# Substitutions in a minibinder against molybdopterin-guanine dinucleotide biosynthesis protein B

The starting design was a 68-residue minibinder that rested its first helix and nearby loops against the putative molybdopterin-guanine dinucleotide biosynthesis protein B of Coprothermobacter. All structures and binding outcomes described here were computed, and none was measured.

Target sequence: MITFSVFGRKHSGKTTVCQELIDVLSKKGTVGYEKRTHTTIKLDQHLQMAHQTLWSVVRDSENLQLITTKAPVNLPPVDFLVVEGYIPDVPNILCVKDPYDLEAITPFTLAAVSLSGIPNTKRPDELKNVINSYLERQKS

Starting binder sequence: QSGKLTLKEHWTDENGIIHGRFEFEGKEGIAKYDSDFNPIEVSNPEDIDQMLDIFIVAKKAILRARAQ

Predicted complex (target, then binder):
């Protein structure tokens, strides 16, 4: 499993960049997605039962939403994990909304990306080439 | 909004992890980096923006203190 971290300030386009990364990776294998937040998750009305249950499920004809509050979940293994959040020691994409944000580049940063075309950044649609190059280097 | 960070103490432990004990916006905390200043952890940030600000400013403060 290869994990990618997507991080940056609030409103820097992290979710948009995660979607682009998932679009690229899903053509190559199975993909998991995790969002990490520093704030308490606010649950909607249909999932408020999760406070009193080990798990709860909202299901329709095609989809399932699982919430667990107290137990580890065994998730199916995936080829790629996309984490919206900072993880040290894994390849990352830095989302930039201001040139100052470029100071958050780490040794593991594959690209700095902006939605607004900030100098020294790539646009989200350039991520395909960044990811393909990284994955080729991992085949050695 | 730039907060002021005051570096109180810094050290490198036996594993090469760089520590900076700081005060930021009236609260004490610790920032940790590997030997290449790759950010590892900040104690108790309020949000992602504060975490990134602390990582950037604490690194600069540690480097300035080392140059003295």

Binder residues D47, I48, D49, L52 and D53 gathered around the target segment from F7 to K10. Farther along the helix, I56 lay against the target's Y100, E103 and A104, and K60 formed a salt bridge with that same E103. In a binder loop, N38 and P39 both hydrogen-bonded to target Y86.

Each mutant was compared with the parent sequence, meaning the best design at that point, and replaced it only if it ranked higher.

## The helix and the adjoining strand

The first mutation, F55M, replaced a binder helix residue that had no consistent contact with the target. The prediction was that it might render the binder less potent than the parent sequence. The mutant could not be placed reliably on the target. A flexible methionine may have supported the helix less well than an aromatic ring.

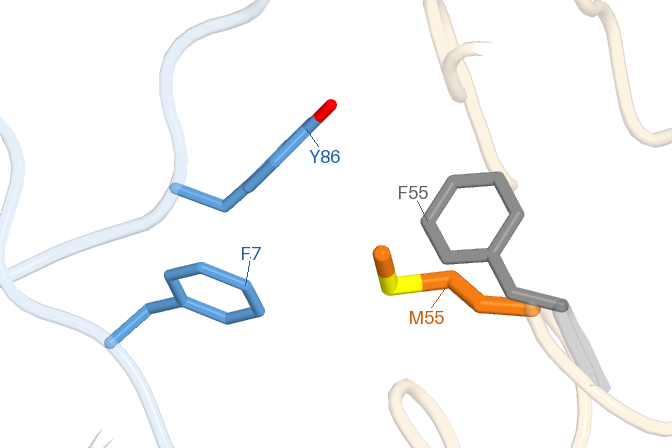
F55M is shown near target F7 and Y86, with the old side chain in gray, the new one in orange and target residues in blue. Only one of the repeated predictions is pictured each time, with dashes for its possible hydrogen bonds; the text follows the consensus of the predictions, so the two can differ.

Binder I48, at the start of the helix, leaned against target K10. With I48Y in place, predicted binding fell. The binding geometry became uncertain, possibly because the bulky ring was hard to accommodate in the original arrangement.

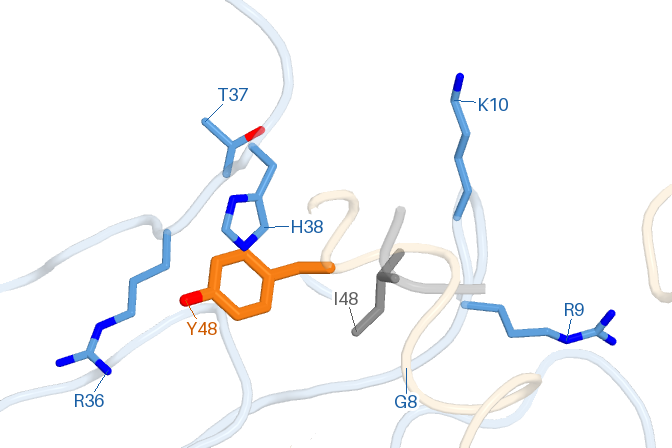
I48Y is shown with target G8 to K10 and R36 to H38.

Binder D49 touched target R9 and K10, hydrogen-bonding to R9 through its own backbone and also to the backbone of K10. D49L was expected to weaken the complex. No dependable model of the pair emerged. Leucine resembles aspartate in shape, but its side chain cannot accept a hydrogen bond, which probably mattered here.

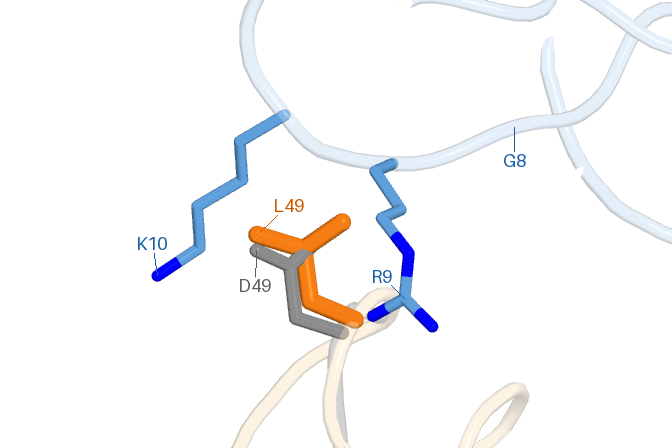
D49L is overlaid on the parent's pose beside target G8, R9 and K10.

The binder was next changed by I40P, in its fourth strand, where isoleucine only grazed target Y86 and P88. What followed was an impairment of predicted binding. The mutant's position on the target was unresolved. Proline lacks an amide hydrogen and restricts the backbone, so it may have distorted the strand.

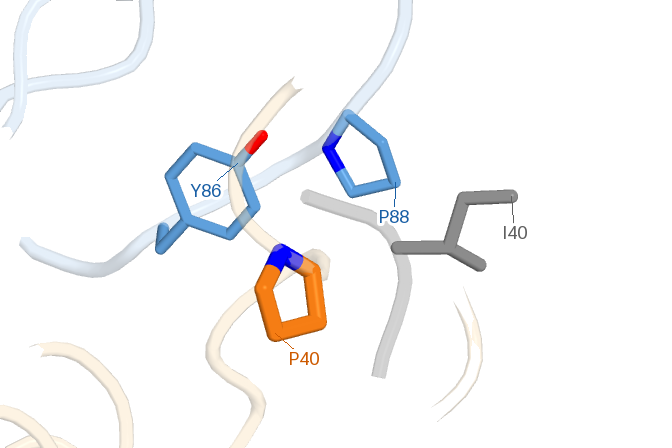
I40P is overlaid on the parent's pose near target Y86 and P88.

D49M put methionine in place of the binder aspartate that engaged target R9 and K10. By prediction, it probably left the binder holding the target less tightly. Again no clear bound arrangement appeared. That both a branched and a flexible nonpolar residue fared poorly suggested a need for a small polar group against this target loop.

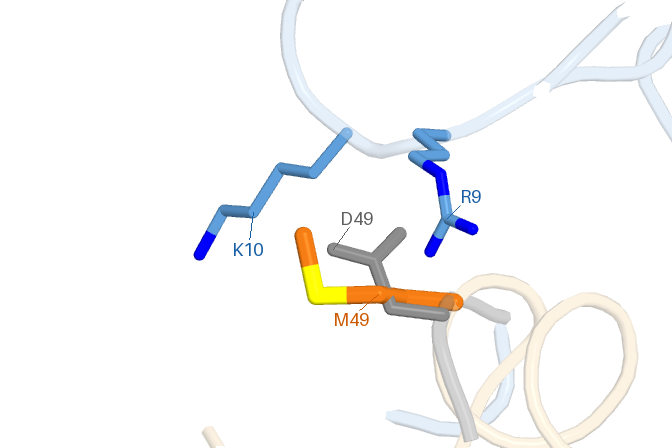
D49M is shown beside target R9 and K10.

I40L exchanged the binder isoleucine at the fringe of target Y86 and P88 for its isomer. Modelling suggested that it might make the binder more potent than the parent sequence. L40 now rested against target P88, presumably because branching farther from the backbone brought its methyl groups within reach of the ring. I40L was carried forward.

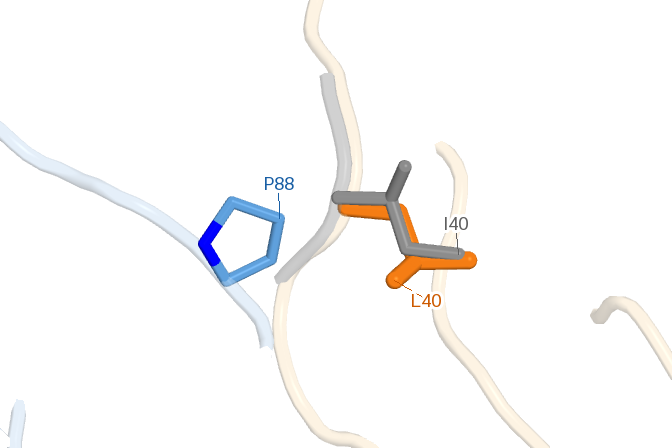
I40L is shown with target P88.

F55M was then tried in the parent sequence containing L40, where binder F55 still lacked a regular partner on the target. With methionine in place, computed binding fell. The complex was again poorly defined, and the parent's contacts did not explain the loss.

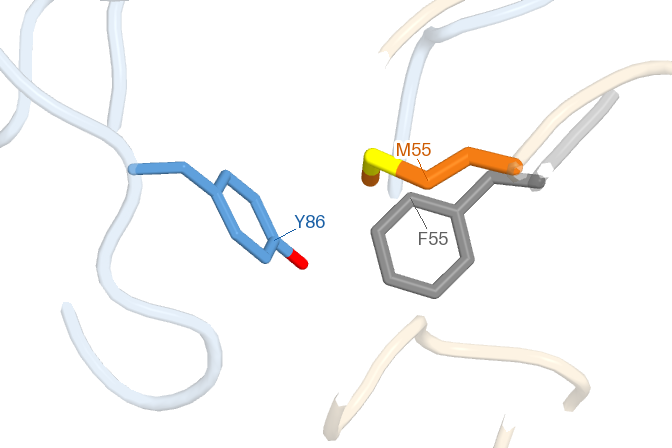
F55M is shown near target Y86.

Binder V57, on the helix, only brushed target Y100. V57E was expected to strengthen the complex greatly. E57 formed a hydrogen bond with that tyrosine, and the likely explanation was that glutamate supplied both the reach and the acceptor atoms that valine lacked. V57E joined I40L in the parent sequence.

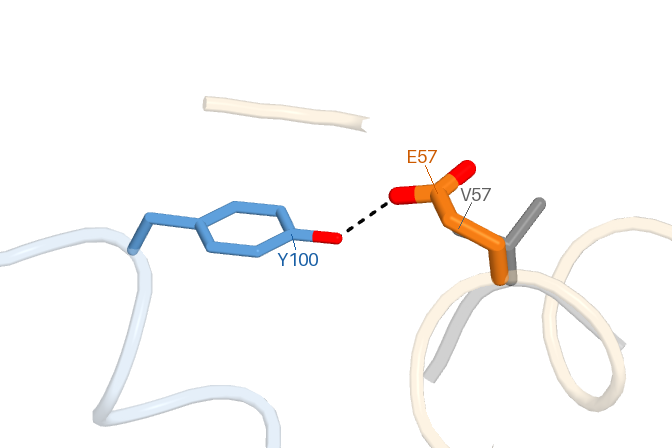
V57E is shown with target Y100.

## Around the target's basic loop

The binder was changed by D47T at a loop aspartate that lay against target K10 and formed a salt bridge with it. A large impairment of predicted binding followed. T47 made no lasting contact, and two others disappeared: binder L40 with target P88, and binder I48 with target R9. Removing the charge seemed to loosen the interface beyond the mutated site.

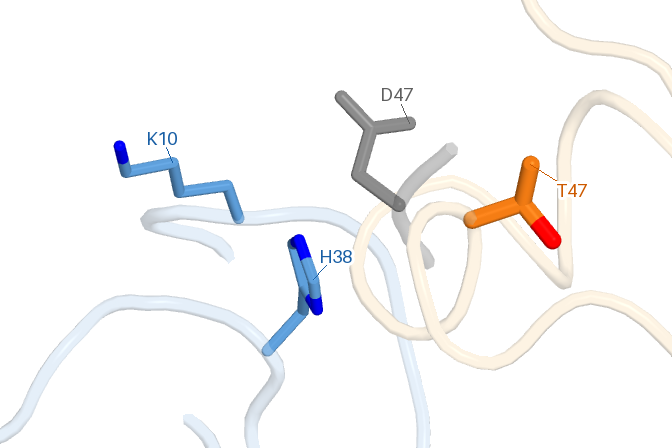
D47T is shown with target K10 and H38.

The double mutation I48M/L52N altered two binder helix residues. In the parent sequence, I48 touched target R9 and K10, while L52 covered target F7, G8 and R9. The pair probably left the binder attached far less tightly, according to the prediction. No trustworthy placement was found. A polar asparagine may have been a poor partner for target F7, although neither mutation was tested alone.

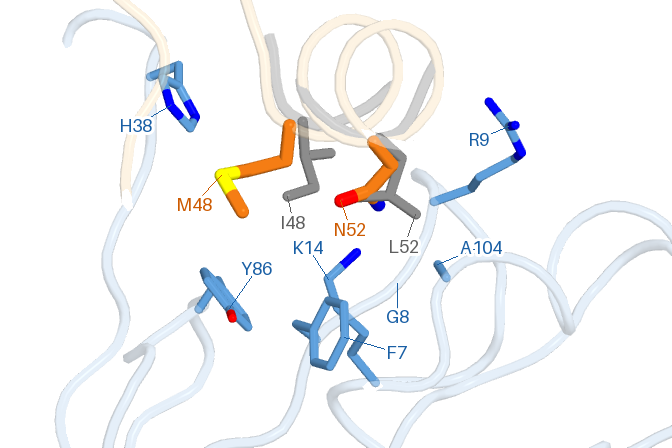
I48M/L52N is overlaid on the parent's pose amid target residues including F7, G8, R9 and K14.

L52Y/D53F replaced the same binder leucine, over target F7 to R9, together with the aspartate that formed a salt bridge to R9. The calculation indicated that this might render the binder far less potent than the parent sequence. The mutant had no well-defined binding mode. Crowding by tyrosine, loss of the charge pair, or both could have been responsible.

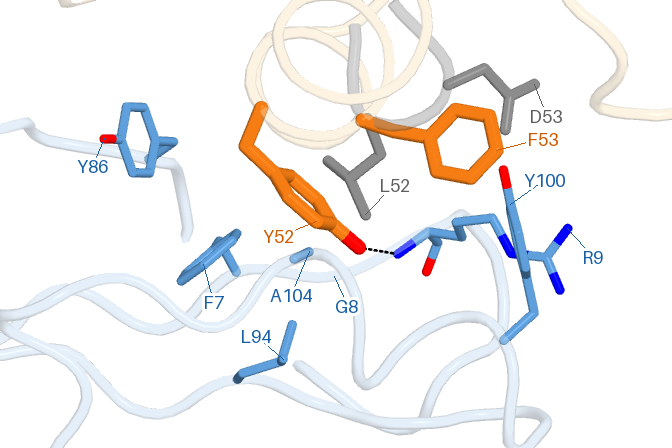
L52Y/D53F is shown with target residues including F7, R9, Y86 and Y100.

D47Y placed an aromatic ring where the binder's aspartate had paired with target K10. With it in place, predicted binding fell steeply. The complex could not be modelled with confidence. Since small threonine and large tyrosine were both costly, the missing negative charge was the simplest shared explanation.

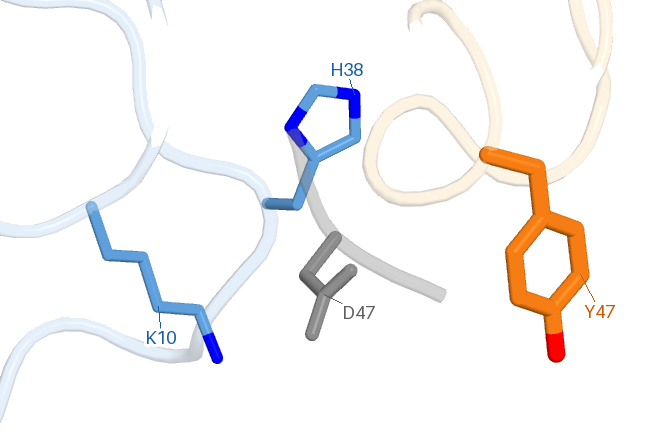
D47Y is overlaid on the parent's pose near target K10 and H38.

## The binder's loops and the start of the helix

Binder P39 lay against target Y86 and T106 and made a backbone hydrogen bond to Y86. P39F was expected to weaken the complex. F39 kept both interactions with target Y86 but touched A104 instead of T106. Proline may have served better by stiffening the loop or by fitting against that threonine.

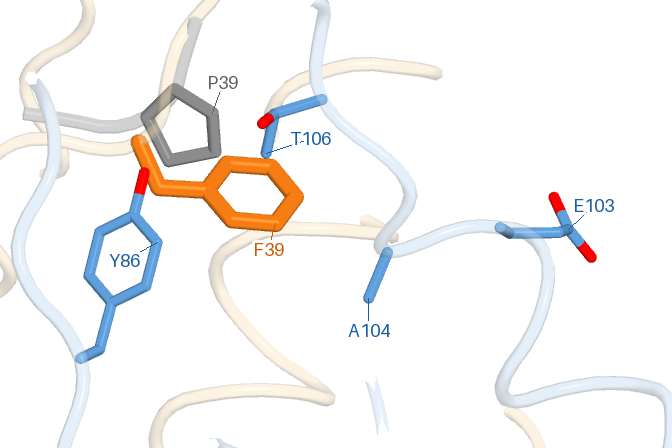
P39F is shown with target Y86, E103, A104 and T106.

The binder was then changed by G3P/I48E. Its loop residue G3 had no persistent target contact, whereas I48 touched target R9 and K10. The result was an enhancement of predicted binding. P3 settled against target Y100, and E48 formed a salt bridge with target K14. Binder L52 also gained contact with target D101 and lost it with G8. An extra carboxylate plausibly suited this basic region, and proline often stacks well on aromatic rings, but the two contributions could not be separated. Both mutations were carried forward.

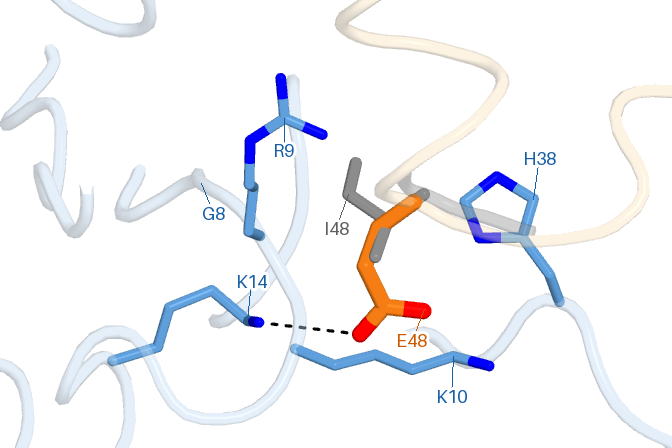
I48E is shown with target G8, R9, K10, K14 and H38.

P39A/D49P removed the binder proline beside target Y86 and T106, along with the aspartate that touched target R9 and K10 and hydrogen-bonded to the K10 backbone. Judging by the prediction, the mutant probably bound far less tightly. Its orientation on the target was left in doubt. The loss agreed with earlier mutations at both positions, so either change could have contributed.

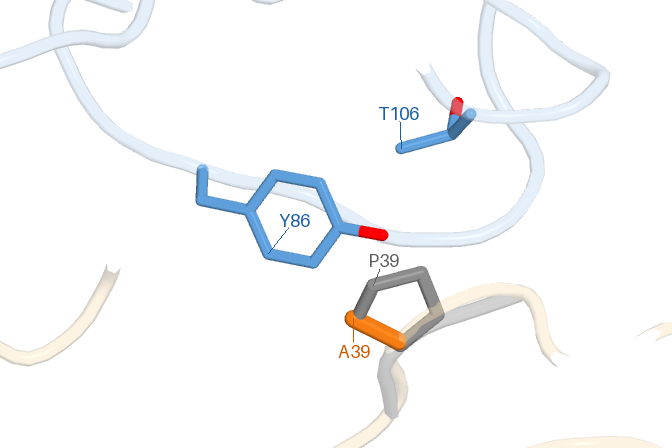
P39A is overlaid on the parent's pose beside target Y86 and T106.

D47T/E48Y replaced the binder residues that formed salt bridges with target K10 and K14, respectively. Modelling suggested that it might leave the binder much less potent than the parent sequence. T47 found no stable partner, Y48 lay against target H38, and binder D49 lost its hold on target R9 and K10, including the hydrogen bond. The new aromatic contact apparently could not offset these losses. D47T had been very costly alone, so the share due to E48Y was unclear.

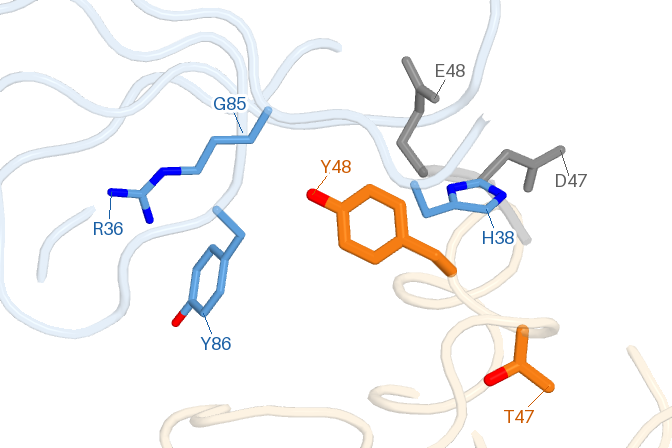
D47T/E48Y is shown near target R36, H38, G85 and Y86, with the parent binder overlaid on the mutant's pose.

## The interface as a whole

The best design carried G3P/I40L/I48E/V57E. Its predicted binding was far better than that of the starting design, and its interface was modelled with confidence.

Final binder sequence: QSPKLTLKEHWTDENGIIHGRFEFEGKEGIAKYDSDFNPLEVSNPEDEDQMLDIFIEAKKAILRARAQ

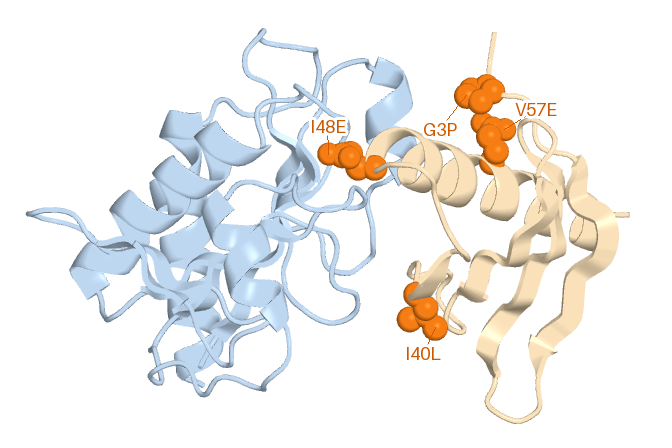
The final complex is shown with the target in pale blue, the binder in pale orange and the side chains that differ from the start as orange spheres.

The predictions favored an acidic binder surface facing the target's basic residues: D47 for K10, D49 for the K10 backbone, D53 for R9 and E48 for K14. The evidence was clearest for D47 and D49, each of which was replaced singly. Farther along the helix, a glutamate at binder position 57, hydrogen-bonded to target Y100, gave the largest predicted gain.

Around these polar contacts, the favored binder had proline at 39 against target Y86, leucine at 40 against target P88 and phenylalanine at 55, which touched target Y86 in the final model. Binder L52 over target F7 and binder P3 on target Y100 were supported only by double mutants. Binder N38, I56 and K60 kept their starting contacts but were never varied. The changes to avoid, by prediction, were uncharged residues at binder positions 47 and 49, aromatic rings at 39 and 48, proline in the strand at 40 and methionine at 55.